# Designing a helical binder for a Colwellia Rap1a domain protein

The target is a Rap1a immunity protein domain-containing protein from Colwellia, possibly one domain of it: MRNIFLTIISFSLFISSASASYIDGNLLKSMSVAPVSENAHLQFVGYVVGVIDSNKQNNLCVDVPPNELTPLLDIVINYLANNPEKLNASGSDLIVEALIPKYSCTFTPKS

The starting design is a 67-residue minibinder: MTRAERARETAERAFSYFQGYARGKEEALIKLIGDPEVEREIRREVEREIEAFRRFLERLVRAVEAQ

The site is a largely helical surface running from the target's Ser37 past Gly46 and Gly50 to Ser54, bordered by Ile23, Ser92 and Asp93. The binder lays its first helix along it. Every structure here is a computed model, and every outcome a prediction rather than a measurement. Each variant mutates the best binder so far, called the reference, and is compared with it.

## The flanks of the first helix

Is glutamate 27 to lysine predicted to be good or bad for binding? Bad, by a wide margin. Both side chains rest against the target's Ser92, but the binder's Arg23 loses its contact with the target's Ile23. The reversed charge may suit this edge poorly, particularly so near the binder's own Arg23 and Lys31.

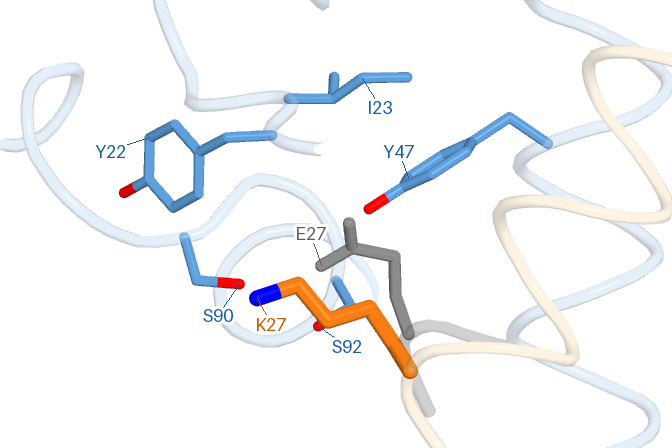
Glutamate 27 to lysine near the target's Tyr22, Ile23, Tyr47 and Ser92, with the old side chain gray, the new one orange and target residues blue. The close-ups each come from a single predicted structure, whose polar contacts are dashed; the description keeps to bonds found in a majority of the models.

Do arginine 13 to isoleucine and leucine 32 to tryptophan together help or harm modelled binding? They harm it greatly. Isoleucine still touches the target's Leu42 but cannot make arginine's hydrogen bond to the Ser37 backbone. Tryptophan leans on the target's Asn58, which leucine only grazes. Elsewhere, the binder's Ser16 gains a hydrogen bond to the target's Asn39, and Arg23 again leaves the target's Ile23. The lost backbone bond is a plausible cost, but neither mutation is tested alone.

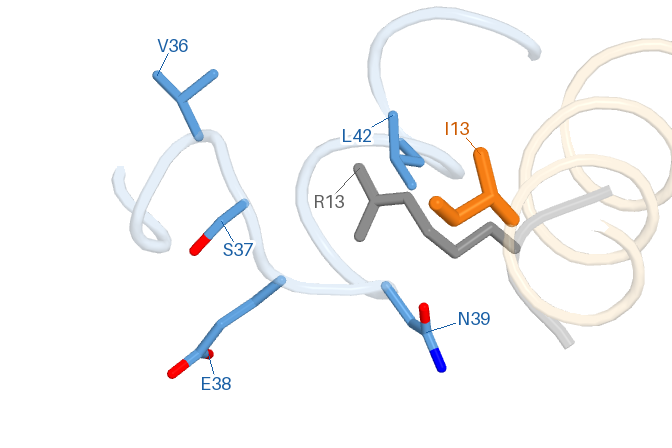
Arginine 13 to isoleucine, with the target's Ser37, Asn39 and Leu42.

## The second helix

What is your best estimate: does valine 46 to alanine strengthen, weaken or preserve binding? It strengthens it, by this prediction. Neither residue makes steady contact with the target, yet the binder's Gln19 now hydrogen-bonds to the target's Gln43, and its Leu32 settles against the target's Ser54 and Asn55. Alanine is smaller and favors helices, so it may improve how the binder's helices sit together. This variant becomes the reference.

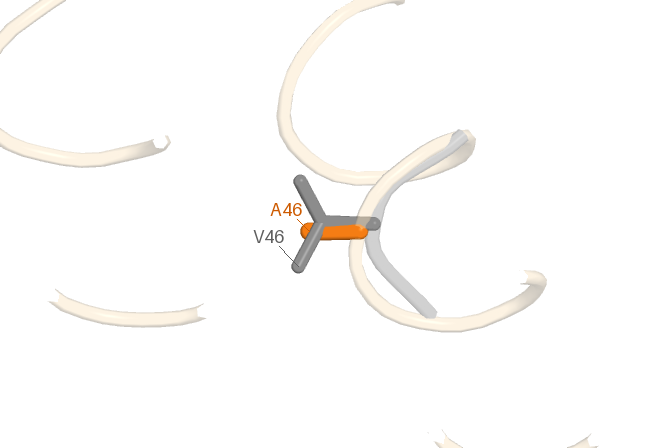
Valine 46 to alanine, with the old binder laid onto the new pose and no target residue close enough to draw.

## The middle of the interface

Should we expect gain, loss or no change from tyrosine 21 to leucine with arginine 43 to lysine? A large loss, with no reliable bound pose. In the reference, Tyr21 covers the target's Gly46, Val49, Gly50 and Asp53 and hydrogen-bonds to Asp53, while Arg43 bonds to the backbone of the target's Ala20. Leucine has neither a flat ring nor a hydroxyl, and lysine has fewer hydrogen-bond donors than arginine. Either could contribute.

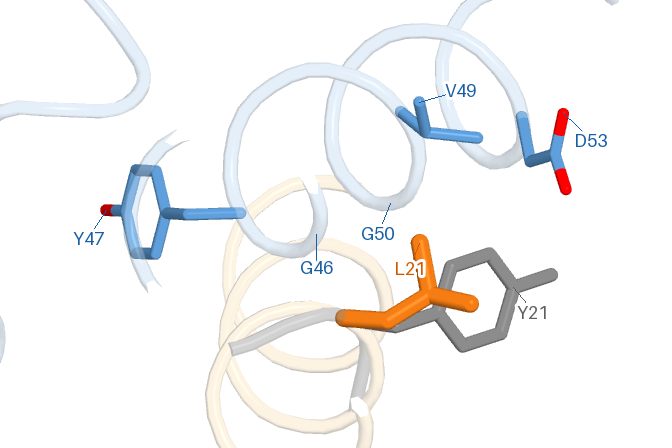
Tyrosine 21 to leucine, laid onto the earlier pose, with the target's Gly46, Val49, Gly50 and Asp53.

True or false: with tyrosine 21 to histidine and glycine 24 to isoleucine, predicted binding falls below that of the reference? True, far below, and the model cannot place the binder convincingly. Histidine keeps a ring but has less reach toward the target's Asp53. Gly24 lies just off the target's Tyr47, Gly50 and Val51, where a branched side chain might wedge the helices apart. This pair cannot separate the two effects.

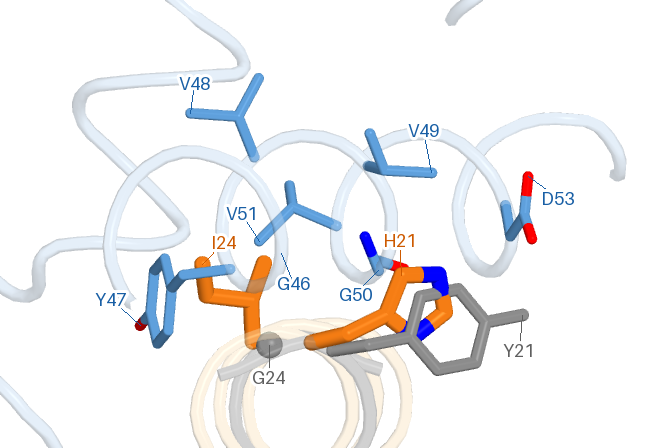
Tyrosine 21 to histidine and glycine 24 to isoleucine, laid onto the earlier pose, with the target's Gly46, Tyr47, Gly50, Val51 and Asp53.

Good or bad for computed binding: tyrosine 17 to isoleucine with glutamate 27 to aspartate? Very bad, and no dependable pose emerges. Tyr17 normally lies over the target's Val45 and Gly46, a surface that isoleucine may cover poorly. In this reference, Glu27 nestles against the target's Tyr22 and Tyr47, hydrogen-bonding to Tyr47 and the Ile23 backbone. Aspartate has the same charge on a shorter arm, and this variant alone cannot assign the blame.

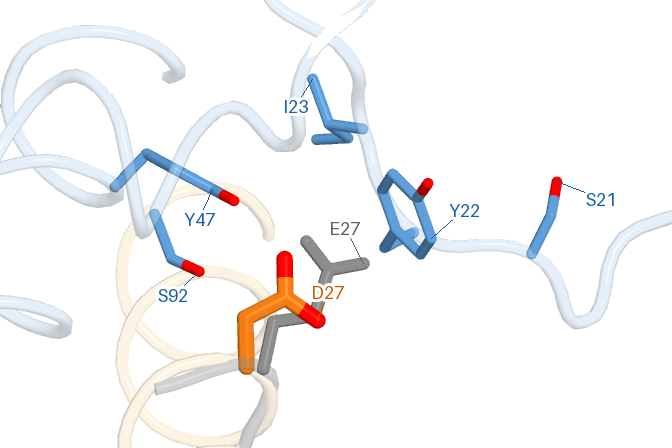
Glutamate 27 to aspartate, laid onto the earlier pose, with the target's Tyr22, Ile23 and Tyr47.

Can you say plainly whether lysine 25 to phenylalanine helps or harms in the model? It harms. The ring keeps lysine's contact with the target's Gly50 and the backbone bond to Ser54, and also presses on Asp53 and Ser54. Despite some new contacts elsewhere, the binder's Gln19 loses the target's Gln43, and its Leu32 loses Ser54. A greasy ring is probably a poorer neighbor for an aspartate than a positive lysine is.

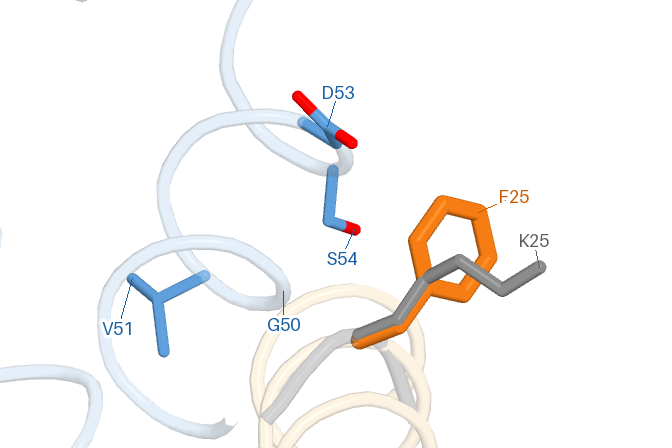
Lysine 25 to phenylalanine, with the target's Gly50, Asp53 and Ser54.

Would you estimate that glutamate 12 to aspartate with tyrosine 17 to arginine strengthens, weakens or preserves binding? It weakens it severely, by this estimate, leaving no trustworthy pose. Glu12 only brushes the target's Asn39, whereas Tyr17 covers its Val45 and Gly46. Putting a charge on that nonpolar patch is the likelier problem.

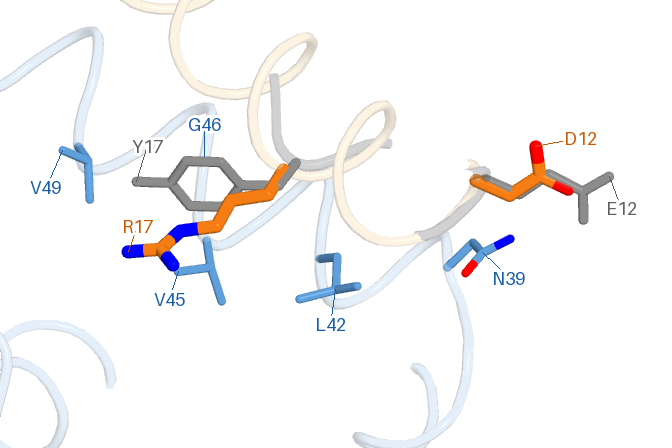
Tyrosine 17 to arginine and glutamate 12 to aspartate, laid onto the earlier pose, with the target's Asn39, Val45 and Gly46.

Is the forecast gain, loss or no change for serine 16 to leucine with tyrosine 21 to glutamine? A heavy loss, and the binder's position becomes uncertain. Little Ser16 sits against the target's Asn39, where leucine may be too bulky. Glutamine can form hydrogen bonds but offers no ring to lay across the target's glycines. Both explanations remain open.

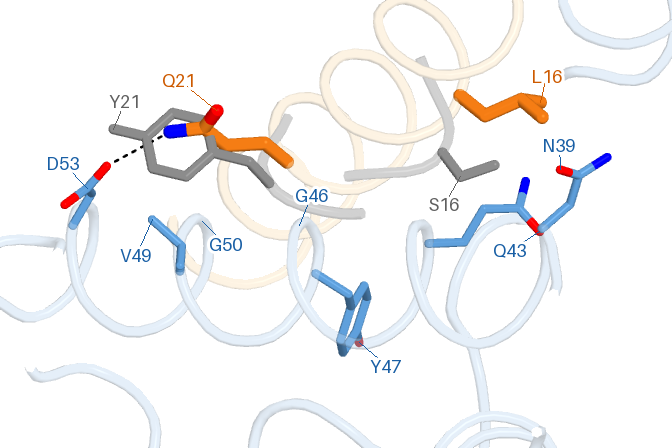
Tyrosine 21 to glutamine and serine 16 to leucine, with the target's Asn39, Gly46, Gly50 and Asp53.

## The rim and the polar contacts

True or false: leucine 32 to glutamine leaves the binder predicted to bind less well? True, much less well, with no credible pose. Leu32 rests on the target's Ser54 and Asn55. Although these are polar, the position seems to need leucine's nonpolar shape, whether for that contact or for the binder's own fold.

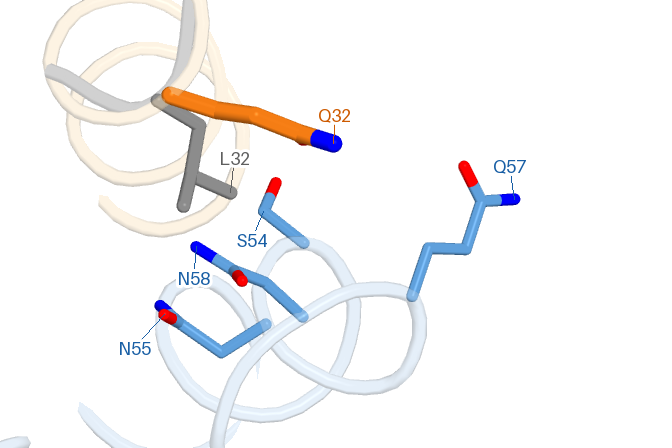
Leucine 32 to glutamine, laid onto the earlier pose, with the target's Ser54, Asn55 and Asn58.

Are glutamine 19 to glutamate and arginine 40 to tryptophan expected to be good or bad? Neither, so the reference stays. Glutamate keeps the hydrogen bond to the target's Gln43, and position 40 has no steady target contact either way. The pose shifts, loosening the hold on the target's Ser54 while adding contacts with its Tyr22 and Lys56. These changes may simply offset each other.

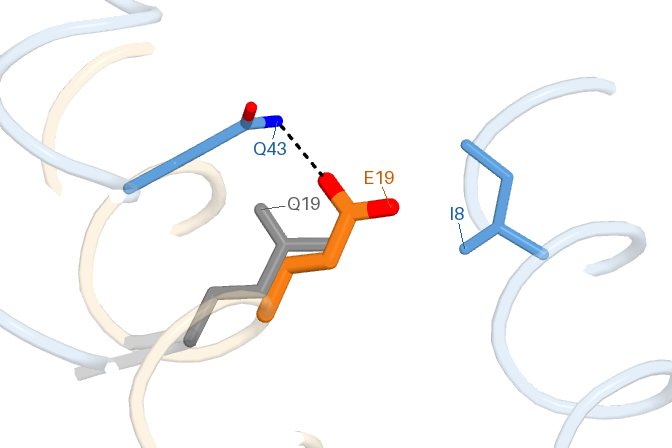
Glutamine 19 to glutamate, with the target's Ile8 and Gln43.

Does tyrosine 21 to phenylalanine help or harm predicted binding? It harms it, though the binder stays docked. The ring covers the same target residues, but the hydrogen bond to Asp53 goes with the hydroxyl. The binder's Lys25 forms a salt bridge to that aspartate instead, while its Gln19, Leu32 and Arg43 each lose an interaction. The ring apparently supports the pose, and the hydroxyl adds to it.

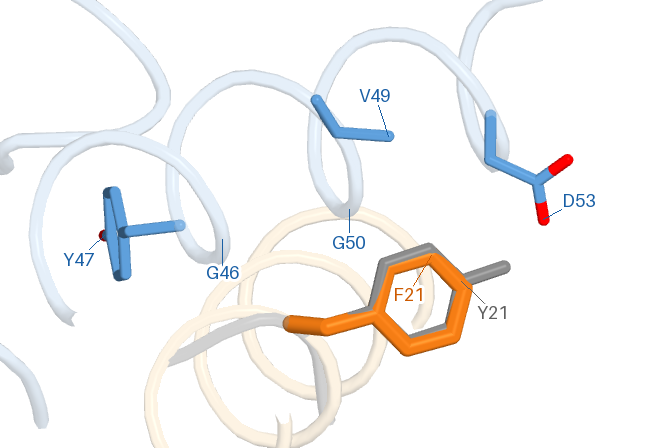
Tyrosine 21 to phenylalanine, with the target's Gly46, Val49, Gly50 and Asp53.

By your estimate, does glutamate 12 to aspartate alone strengthen, weaken or preserve binding? It preserves it in the model, and is not kept. Either acid only skims the target's Asn39, and the binder's Arg43 loses its bond to the target's Ala20 at no evident cost. This points to arginine at position 17 as the cause of the earlier pair's collapse.

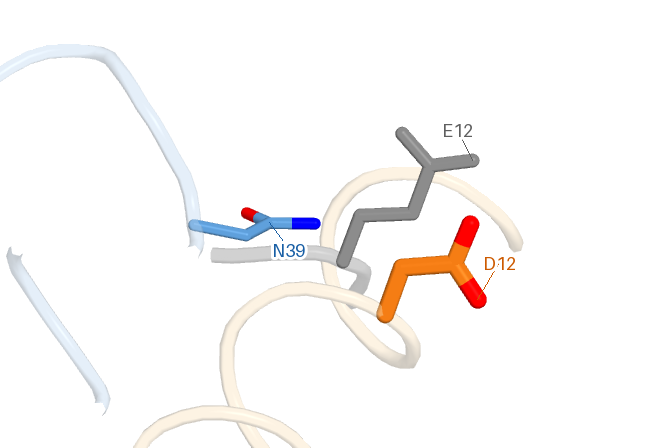
Glutamate 12 to aspartate, with the target's Asn39.

Gain, loss or no change in computed binding from arginine 23 to tyrosine with lysine 31 to tyrosine? A loss. Tyr23 lies against the target's Ile23 and Tyr47 as arginine does, but Tyr31 gives up the salt bridge to the target's Asp93 and hardly reaches it. The binder's Leu32 and Arg43 also lose contacts. The missing charge pair is a reasonable suspect, though an unproven one.

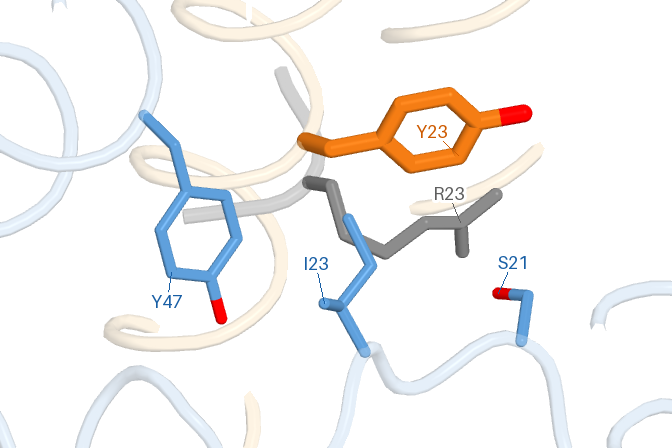
Arginine 23 to tyrosine, with the target's Ser21, Ile23 and Tyr47.

True or false: with glycine 24 to histidine, the binder is expected to fall short of the reference? True, by a long way, and no convincing complex forms. Glycine faces the target's Tyr47, Gly50 and Val51 with only a hydrogen for a side chain. There seems to be no room for a ring, which also fits the earlier result with isoleucine.

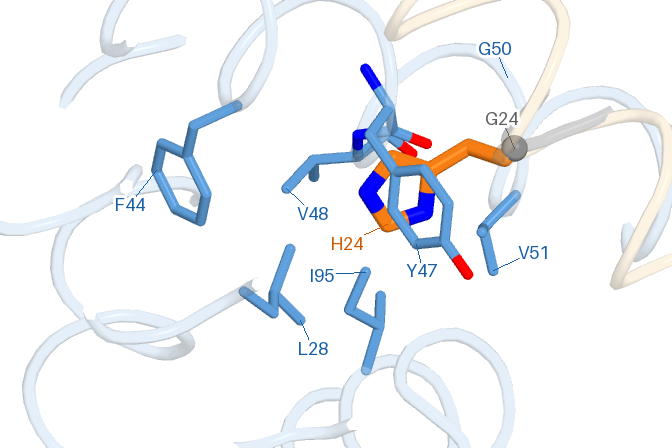
Glycine 24 to histidine, laid onto the earlier pose, with the target's Tyr47, Gly50 and Val51.

Good or bad for modelled binding: glutamine 19 to glutamate with glutamate 27 to aspartate? Good, and both carry into the new reference. Glu19 keeps the bond to the target's Gln43. Asp27 keeps the contacts with the target's Tyr22 and Tyr47 and the hydrogen bonds to Tyr47 and the Ile23 backbone. Unchanged contacts cannot explain the gain, and neither mutation is isolated. Since aspartate fits here, its earlier failure probably owes more to isoleucine at position 17.

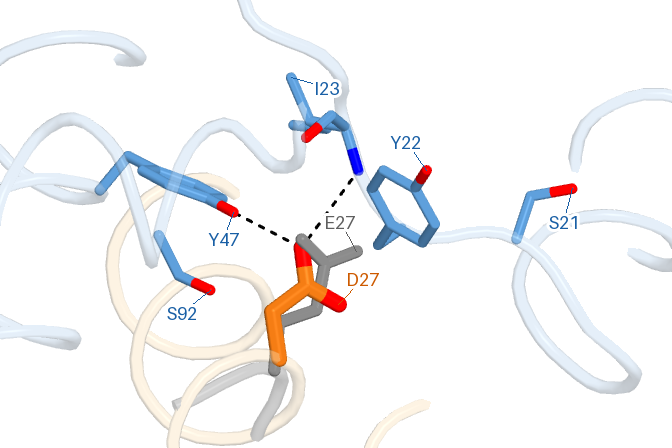
Glutamate 27 to aspartate, with the target's Tyr22, Ile23 and Tyr47.

## The far end of the second helix

Is alanine 63 to lysine predicted to help or harm? Neither, really, so the reference stands. Neither side chain has a lasting contact with the target, which probably explains why the added charge matters so little.

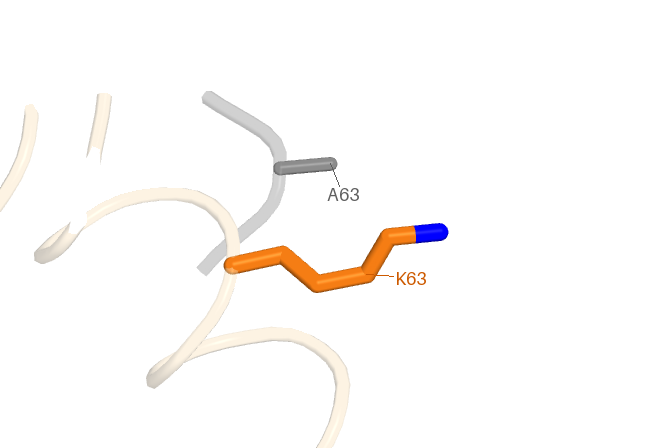
Alanine 63 to lysine, with no target residue close enough to draw.

## What the target asks of a binder

The best design overall is: MTRAERARETAERAFSYFEGYARGKEDALIKLIGDPEVEREIRREAEREIEAFRRFLERLVRAVEAQ

It carries valine 46 to alanine, glutamine 19 to glutamate and glutamate 27 to aspartate. It is predicted to bind far better than the start, with a confidently modelled interface.

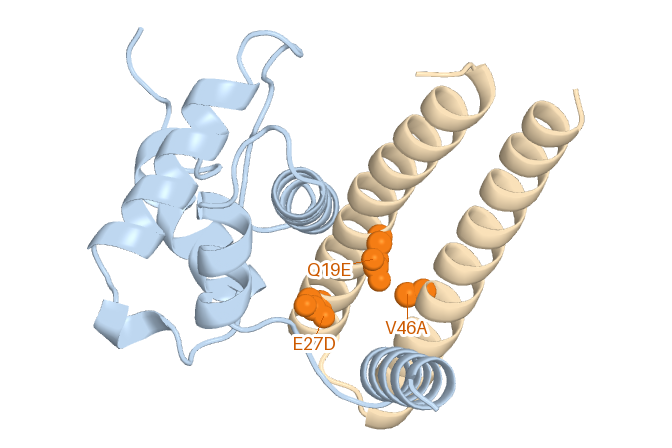
The final complex, with the target pale blue, the binder pale orange and side chains that differ from the start as orange spheres.

The predictions favor a first helix that fits closely against the target's glycine-rich face. Tyr17 covers the target's Val45 and Gly46, Tyr21 spans its Gly46 to Asp53 and bonds to that aspartate, and the binder's Gly20 and Gly24 leave room for close approach.

Around this core, the favored design holds Arg13 at the target's Ser37 backbone, Glu19 at its Gln43, Asp27 at its Tyr47 and Ile23 backbone, and Lys31 at its Asp93. Leucine suits position 32, against the target's Ser54 and Asn58. On the second helix, Arg43 and Glu47 reach the target's Ser21 and Ala18 respectively, and alanine is preferred to valine at 46.

The models argue against replacing either central tyrosine, adding bulk at 24, or placing lysine at 27, phenylalanine at 25 or glutamine at 32.